The starting design is a nanobody of 118 residues, set against an FAD-binding PCMH-type domain-containing protein from Pseudomonadota.

Target sequence: MGDLQVRNRGTIGGSVANNDPAADYPAASLALGATINTDQRSISADDFFTGLFETALGEGEIVTSVSFPTPDKAAYVKFPNPATRYALVGVFVASGSDGVRVAVTGAGQNGVFRAEALESTLNGNFSANALDGVSVSPDGLATDIHAAADYRAHLIGVMAKRAVDACS

Starting nanobody: QVQLQESGGGLVQPGGSLRLSCAASGSISRPFMMGWYRQVPGKERELVATITEDGFTNFADSARGRFTISRGNAKNTVYLQMNNLKPEDTAVYYCWSADLDEPDKETWGQGTQVTVSS

A model of the two together, with the target as the first chain:
Amino acid sequence: MGDLQVRNRGTIGGSVANNDPAADYPAASLALGATINTDQRSISADDFFTGLFETALGEGEIVTSVSFPTPDKAAYVKFPNPATRYALVGVFVASGSDGVRVAVTGAGQNGVFRAEALESTLNGNFSANALDGVSVSPDGLATDIHAAADYRAHLIGVMAKRAVDACS
Amino acid sequence: QVQLQESGGGLVQPGGSLRLSCAASGSISRPFMMGWYRQVPGKERELVATITEDGFTNFADSARGRFTISRGNAKNTVYLQMNNLKPEDTAVYYCWSADLDEPDKETWGQGTQVTVSS
Repeated sequence: MGDLQVRNRGTIGGSVANNDPAADYPAASLALGATINTDQRSISADDFFTGLFETALGEGEIVTSVSFPTPDKAAYVKFPNPATRYALVGVFVASGSDGVRVAVTGAGQNGVFRAEALESTLNGNFSANALDGVSVSPDGLATDIHAAADYRAHLIGVMAKRAVDACS
Repeated sequence: QVQLQESGGGLVQPGGSLRLSCAASGSISRPFMMGWYRQVPGKERELVATITEDGFTNFADSARGRFTISRGNAKNTVYLQMNNLKPEDTAVYYCWSADLDEPDKETWGQGTQVTVSS
């Protein structure tokens, strides 16, 4: 098959190109440290997602492939939204040779982001217990009819612990 | 499988109060999240309030300040205290639960009618 699955090595063409609102592929791209290849250049995942429904792509520029480094450990956990079946918060944790990356989707005002405070803690001690007492800031998180920003911040912390446990 | 049993609905005058109760039973004794949604005929089910096992709460704007949500000591029961009720609070109120380990296994109660009318 020409289309590589989201496993350790693969291409997630159309979903990444559109900054797909399904949200799983942007979180995977950030957490795994992917390289997004276009018909013109290569862009790191860290530089690719520039805002809600916004990417670094120029007019007419097309994503041709996405290259995923192989992590030592990775897991993705979603919290459901009973009204919409889309995730309210998704947390993707990956640990590899370059350290720990934690990507959050569904919760940010500007789309997918890295939770750097959680990354710093987990780089020191990769365990769910290390996250006890770590506070996730509600700054920059969405408030809407489904959940307030402080509720989303709480869920991010809980789900990060769950994702770390799932890596074991 | 989790089962949810609601109680406490009924007819009340504007300005009155009701307390809804919901008990979870079955294979998951302490769902991570429990709460209440409501539905007016012809409209979609909407959030009222939810609460996590560790006590963190989320409220719809229409409920904030008038309603409170709590869990019993065993964490298998959720309560919704509704004060200063208004005719627009008339709806079927559904208990809801979900667990993070198995997010596809959310559960809904059968619903209890709340009617606010002179």

Every structure and binding outcome here is a computed prediction, with nothing measured. Numbering runs sequentially along each chain, without an antibody scheme.

The nanobody's CDR2 lies against a target helix bearing Tyr151 and His154, and the loop just before it. CDR1 and CDR3 reach further along that helix and share the target's Phe79, on a strand, while framework residues help cover the target's Pro82.

## Lysine at 106

The binder's Glu106, in CDR3, rests against the target's Pro82. Does the E106K variant hold on as well as the start? No, it is predicted to hold less well. No reliable pose emerges, and the reversed charge may be unwelcome near the target's Arg85.

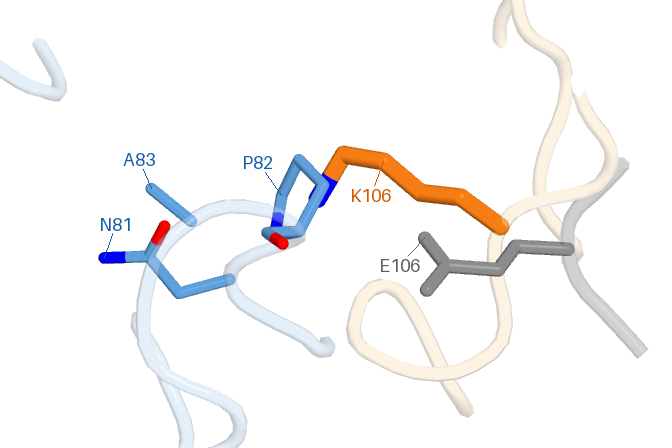
E106K overlaid on the earlier pose near Pro82, with the old side chain gray, the new one orange and target residues blue. Each close-up shows one of several predicted models, with close polar atoms joined by dashes; the text counts only contacts that most of the models share.

## Tyrosine at 54

Asp54, in the binder's CDR2, hydrogen-bonds to the target's His154. Does D54Y favour binding or disfavour it? The prediction disfavours it. The placement becomes uncertain, perhaps because a bulky ring cannot replace a short polar contact.

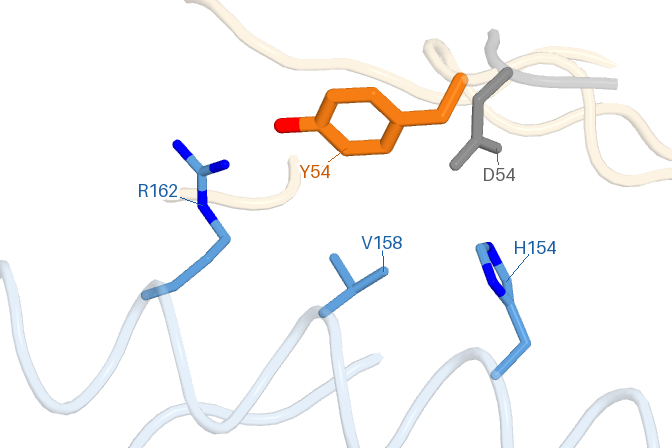
D54Y beside the target's His154, Val158 and Arg162.

## Positions 54 and 58

Near Asp54, the binder's Asn58 hydrogen-bonds to the target backbone at His146 and Ala148 and touches Ala147 and Tyr151. What is the impact of D54L+N58I? Most likely negative, in the model. No dependable pose is found. Neither new side chain can hydrogen-bond, though their separate effects are unclear.

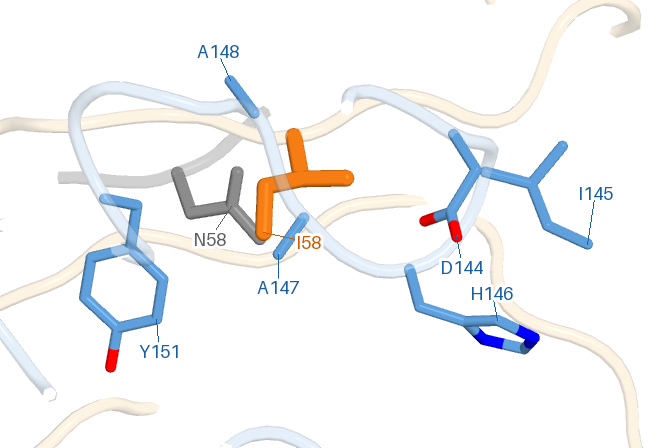
N58I beside the target's His146, Ala147, Ala148 and Tyr151.

## Positions 33 and 50

The binder's Met33, in CDR1, lies against the target's Phe79 and Tyr151, and Thr50, in CDR2, hydrogen-bonds to that tyrosine. How does M33V+T50F rank against the running best, still the start? Below it in predicted binding. The pose is unresolved. Valine shortens the reach and phenylalanine replaces a hydroxyl with bulk, so either could be responsible.

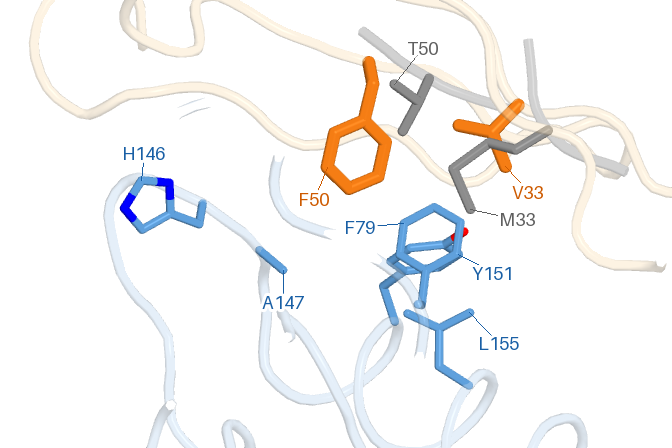
M33V+T50F around the target's Phe79 and Tyr151.

## Aspartate at 106

Would E106D, shortening the binder's acid beside the target's Pro82, tighten or loosen the grip? Tighten it, by prediction, and it becomes the running best. Asp106 forms a salt bridge with the target's Arg85, and the binder's Pro103 gains contact with Phe79. The shorter chain may position its charge better.

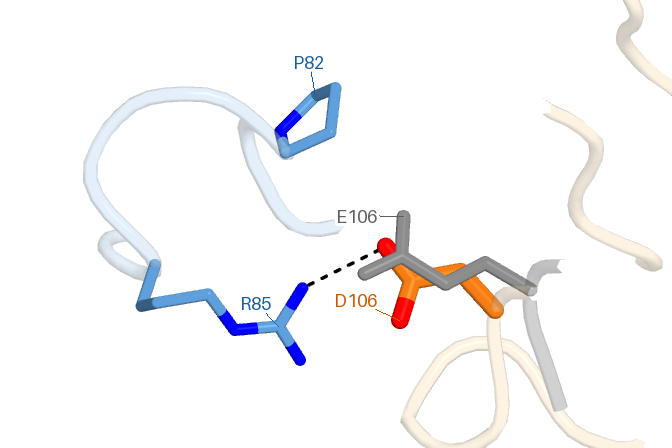
E106D with the target's Pro82 and Arg85.

## Isoleucine at 58

Would you expect N58I alone, replacing the binder's amide at the target's His146 and Ala148, to loosen the hold? Yes, the predicted hold is far looser. The nanobody has no trustworthy placement, plausibly because isoleucine leaves those backbone groups without a polar partner.

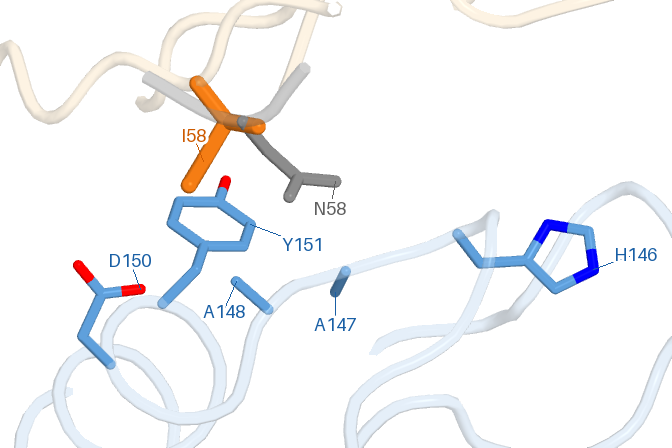
N58I against the target's His146, Ala147, Ala148 and Tyr151.

## Positions 33 and 104

The binder's Met33 now touches the target's Phe79, Tyr151 and Leu155, while Asp104, in CDR3, grazes Pro80 and Arg85. Does M33F+D104E hold on as well? Yes, and better in the model, so both mutations carry forward.

Phe33 sits against Phe79 and Leu155, and Glu104 only brushes Arg85. The binder's Phe32 loses contact with Leu155, and Ala98 with Phe79. A ring may suit this hydrophobic patch, but neither mutation can be credited alone.

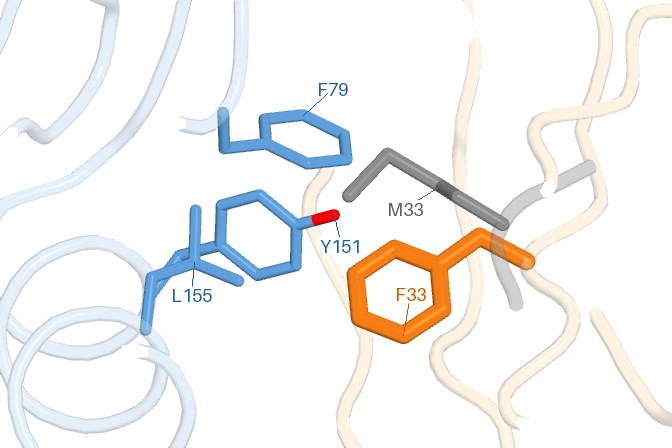
M33F among the target's Phe79, Tyr151 and Leu155.

## Positions 33 and 52

The binder's Phe33 covers the target's Phe79 and Leu155, and Thr52, in CDR2, touches Tyr151. Does F33M+T52I favour binding? The prediction barely moves, so the running best stays. Met33 meets Phe79 and Tyr151, Ile52 spreads over Tyr151, His154 and Leu155, and the Arg85 salt bridge disappears. Gains and losses may cancel.

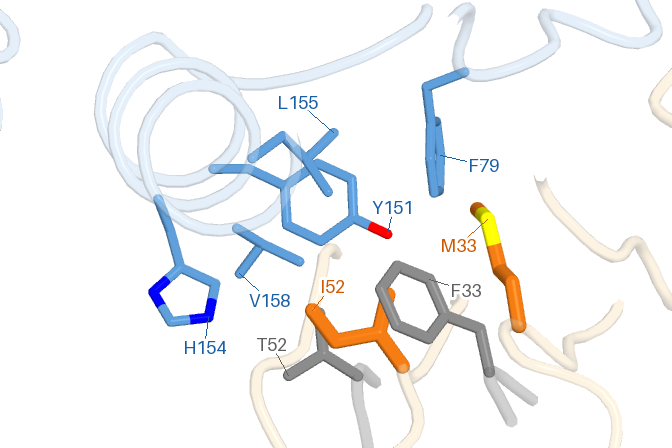
F33M+T52I near the target's Phe79, Tyr151, His154 and Leu155.

## Positions 58 and 103

The binder's Asn58 bonds to the target's loop, and Pro103, in CDR3, rests on Pro80. What does N58Q+P103M do to binding? The computed effect is negative. Met103 reaches Lys78, Phe79 and Met159, but Gln58 lacks the backbone hydrogen bonds, and the binder's Leu47 leaves His146. Glutamine may be too long, though the pairing obscures the cause.

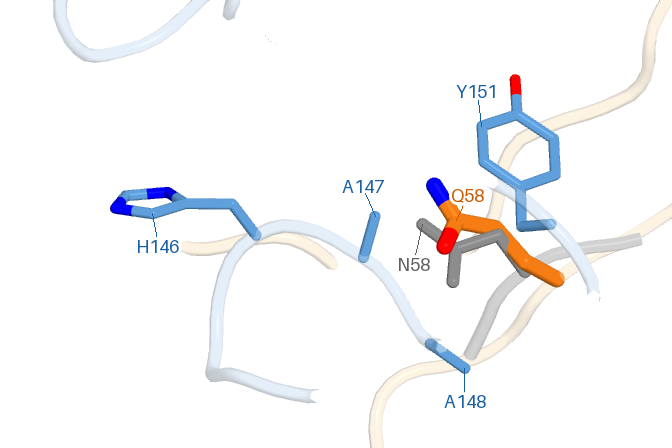
N58Q beside the target's His146, Ala147, Ala148 and Tyr151.

## Positions 33 and 96

The binder's Trp96, in CDR3, spans the target's Phe79 and Pro82, while Phe33 covers Phe79 and Leu155. Where does F33L+W96S rank? Below the running best in predicted binding. Leu33 keeps only Phe79, Ser96 makes no lasting contact, and the Arg85 salt bridge goes. Removing both aromatics probably leaves this patch poorly covered.

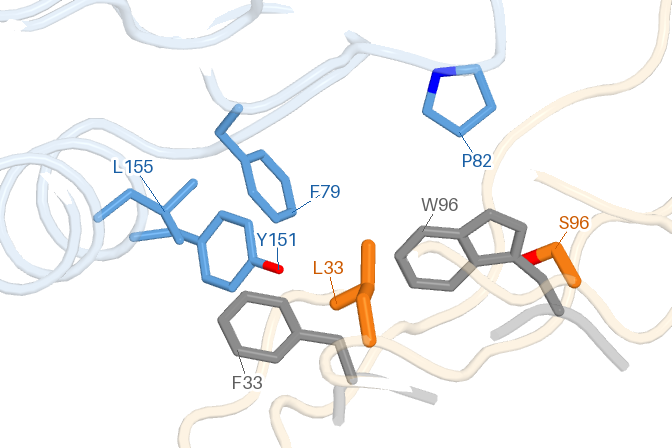
F33L+W96S around the target's Phe79, Pro82 and Leu155.

## Positions 56 and 96

Phe56, in the binder's CDR2, lies across the target's Asp150, Tyr151 and His154. Would F56L+W96K, which also replaces the tryptophan over Phe79 and Pro82, tighten or loosen the grip? Loosen it greatly, by prediction. No convincing pose remains. Lost ring packing and a charge facing a nonpolar patch could both contribute.

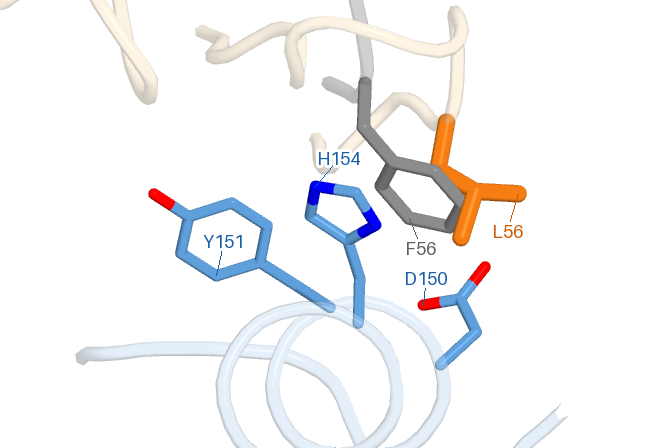
F56L beside the target's Asp150, Tyr151 and His154.

## Positions 52 and 54

The binder's Thr52 touches the target's Tyr151, and Asp54 bonds to His154. Should T52I+D54T loosen the hold? No, the predicted hold is about the same, and the pair is set aside. Ile52 still meets Tyr151 and Thr54 keeps the hydrogen bond, suggesting that position 54 can manage without a charge.

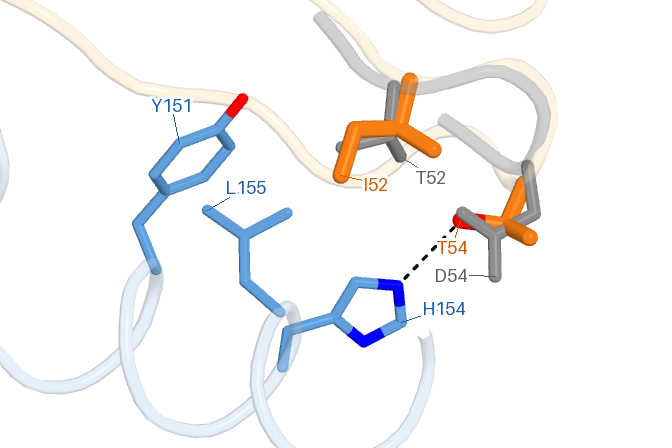
T52I+D54T beside the target's Tyr151 and His154.

## Positions 50 and 58

The binder's Thr50 and Asn58 hydrogen-bond to the target's Tyr151 and loop backbone, respectively. Does T50L+N58V hold on as well? No, it is modelled to hold far less well. Its pose is uncertain, consistent with this corner needing polar partners.

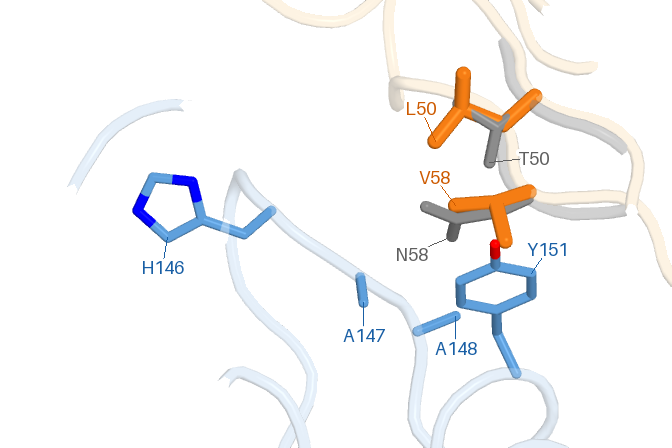
T50L+N58V overlaid on the earlier pose near the target's His146, Ala148 and Tyr151.

## Serine at 58

Does N58S, replacing the binder's amide at the target's His146 and Ala148, favour binding or disfavour it? Neither, the prediction suggests, and Asn58 stays. Ser58 hydrogen-bonds to Asp150 instead and still touches Tyr151. The binder's Glu44 and Leu47 pick up Ile145, while Asp54 loses its bond to His154. The new contacts apparently compensate.

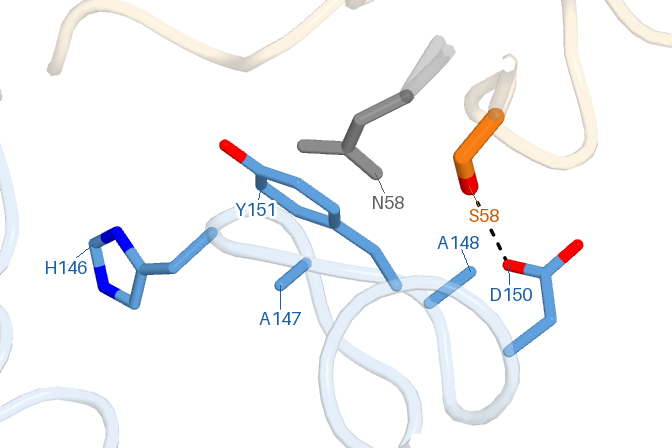
N58S near the target's His146, Ala148, Asp150 and Tyr151.

## Tryptophan at 103

The binder's Pro103 sits on the target's Pro80. How much does P103W matter? Its computed impact is negligible, so it is not kept. Trp103 leans on Lys78 instead and the Arg85 salt bridge is lost, so the extra bulk seems only to exchange contacts.

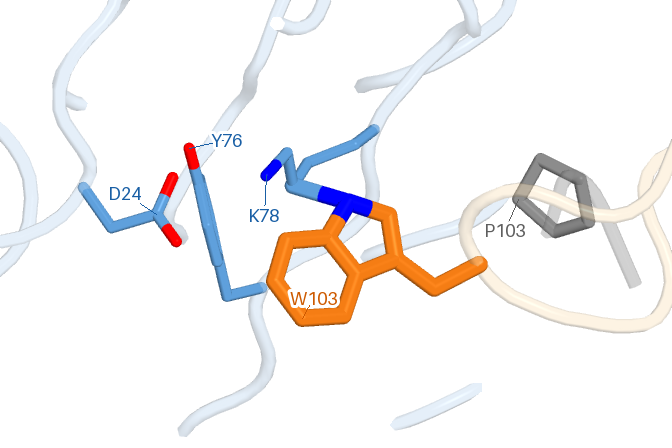
P103W near the target's Tyr76 and Lys78, with the old binder overlaid on the new pose.

## Glutamate at 56

The binder's Phe56 covers the target's Asp150, Tyr151 and His154. How does F56E compare with the running best? Far below it in predicted binding. Glu56 touches only His154, and CDR3 loses contacts with Pro80 and Arg85. The likely costs are lost ring packing and an acid placed near Asp150.

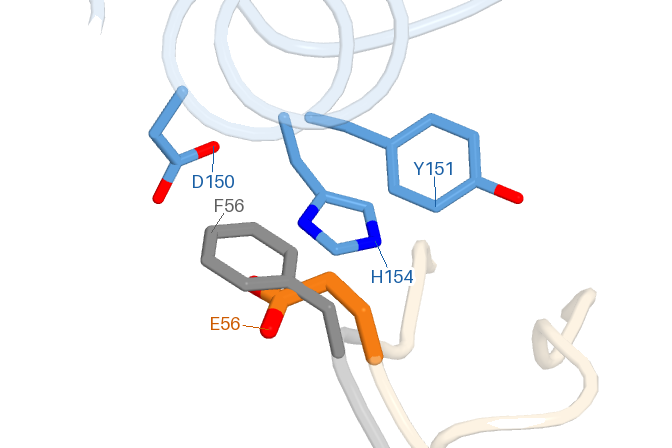
F56E beside the target's Asp150, Tyr151 and His154.

## Positions 52 and 103

The binder's Thr52 rests on the target's Tyr151, and Pro103 on Pro80. Would T52V+P103L tighten or loosen the grip? Tighten it, in the model, making this candidate the running best. Val52 keeps Tyr151, while Leu103 reaches Phe79, Pro80 and Met159. Broader hydrophobic packing is a plausible reason, though neither mutation is tested alone.

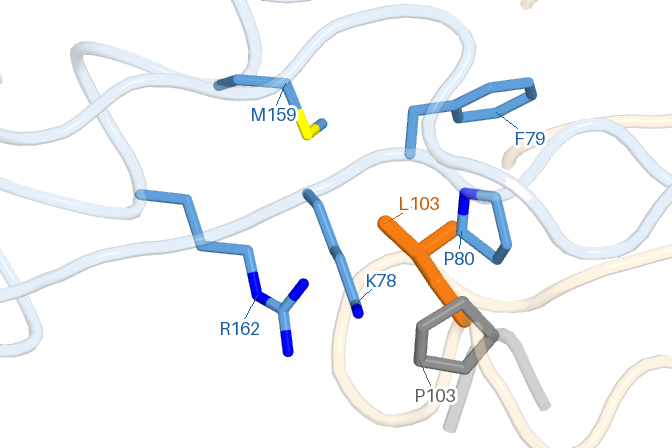
P103L among the target's Phe79, Pro80 and Met159.

## Proline at 52

Would V52P, at the binder's contact with the target's Tyr151, loosen the hold? Yes, the predicted hold weakens. Pro52 still touches Tyr151, and the binder even gains a Leu100 contact with Val158 and an Asp101 salt bridge with Arg162. These contacts do not explain the drop; proline may strain the CDR2 backbone.

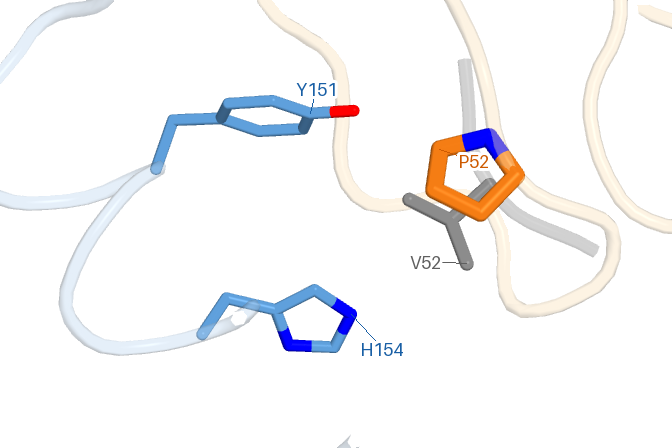
V52P beside the target's Tyr151 and His154.

## What the target wants

The best design overall carries M33F+T52V+P103L+D104E+E106D. It has a confidently modelled interface and far better predicted binding than the start.

Final nanobody: QVQLQESGGGLVQPGGSLRLSCAASGSISRPFFMGWYRQVPGKERELVATIVEDGFTNFADSARGRFTISRGNAKNTVYLQMNNLKPEDTAVYYCWSADLDELEKDTWGQGTQVTVSS

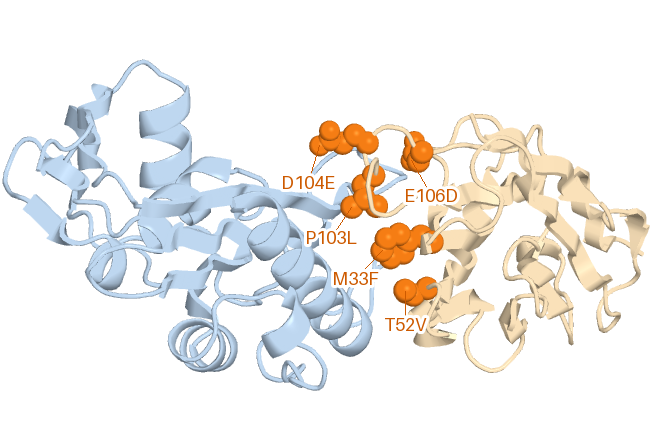
The final complex, with the target pale blue, the binder pale orange and side chains that differ from the start as orange spheres.

Around the target's Tyr151 and His154, the predictions favour an aromatic at binder position 56 and compact polar residues nearby: Thr50, aspartate or threonine at 54, and asparagine or serine at 58. Position 52 accommodates threonine, valine or isoleucine.

Over the target's Phe79, Pro80, Pro82, Leu155 and Met159, they favour hydrophobic cover from the binder's Phe33, Trp96 and Leu103, though the evidence comes largely from paired mutations. Aspartate is preferred at 106, but its salt bridge comes and goes and is not among the final design's contacts.

The predictions argue against nonpolar residues at 58, glutamate at 56, tyrosine at 54, proline at 52 and lysine at 106. Large hydrophobes at 50 and replacements for Trp96 also look risky, although they only appear alongside other mutations.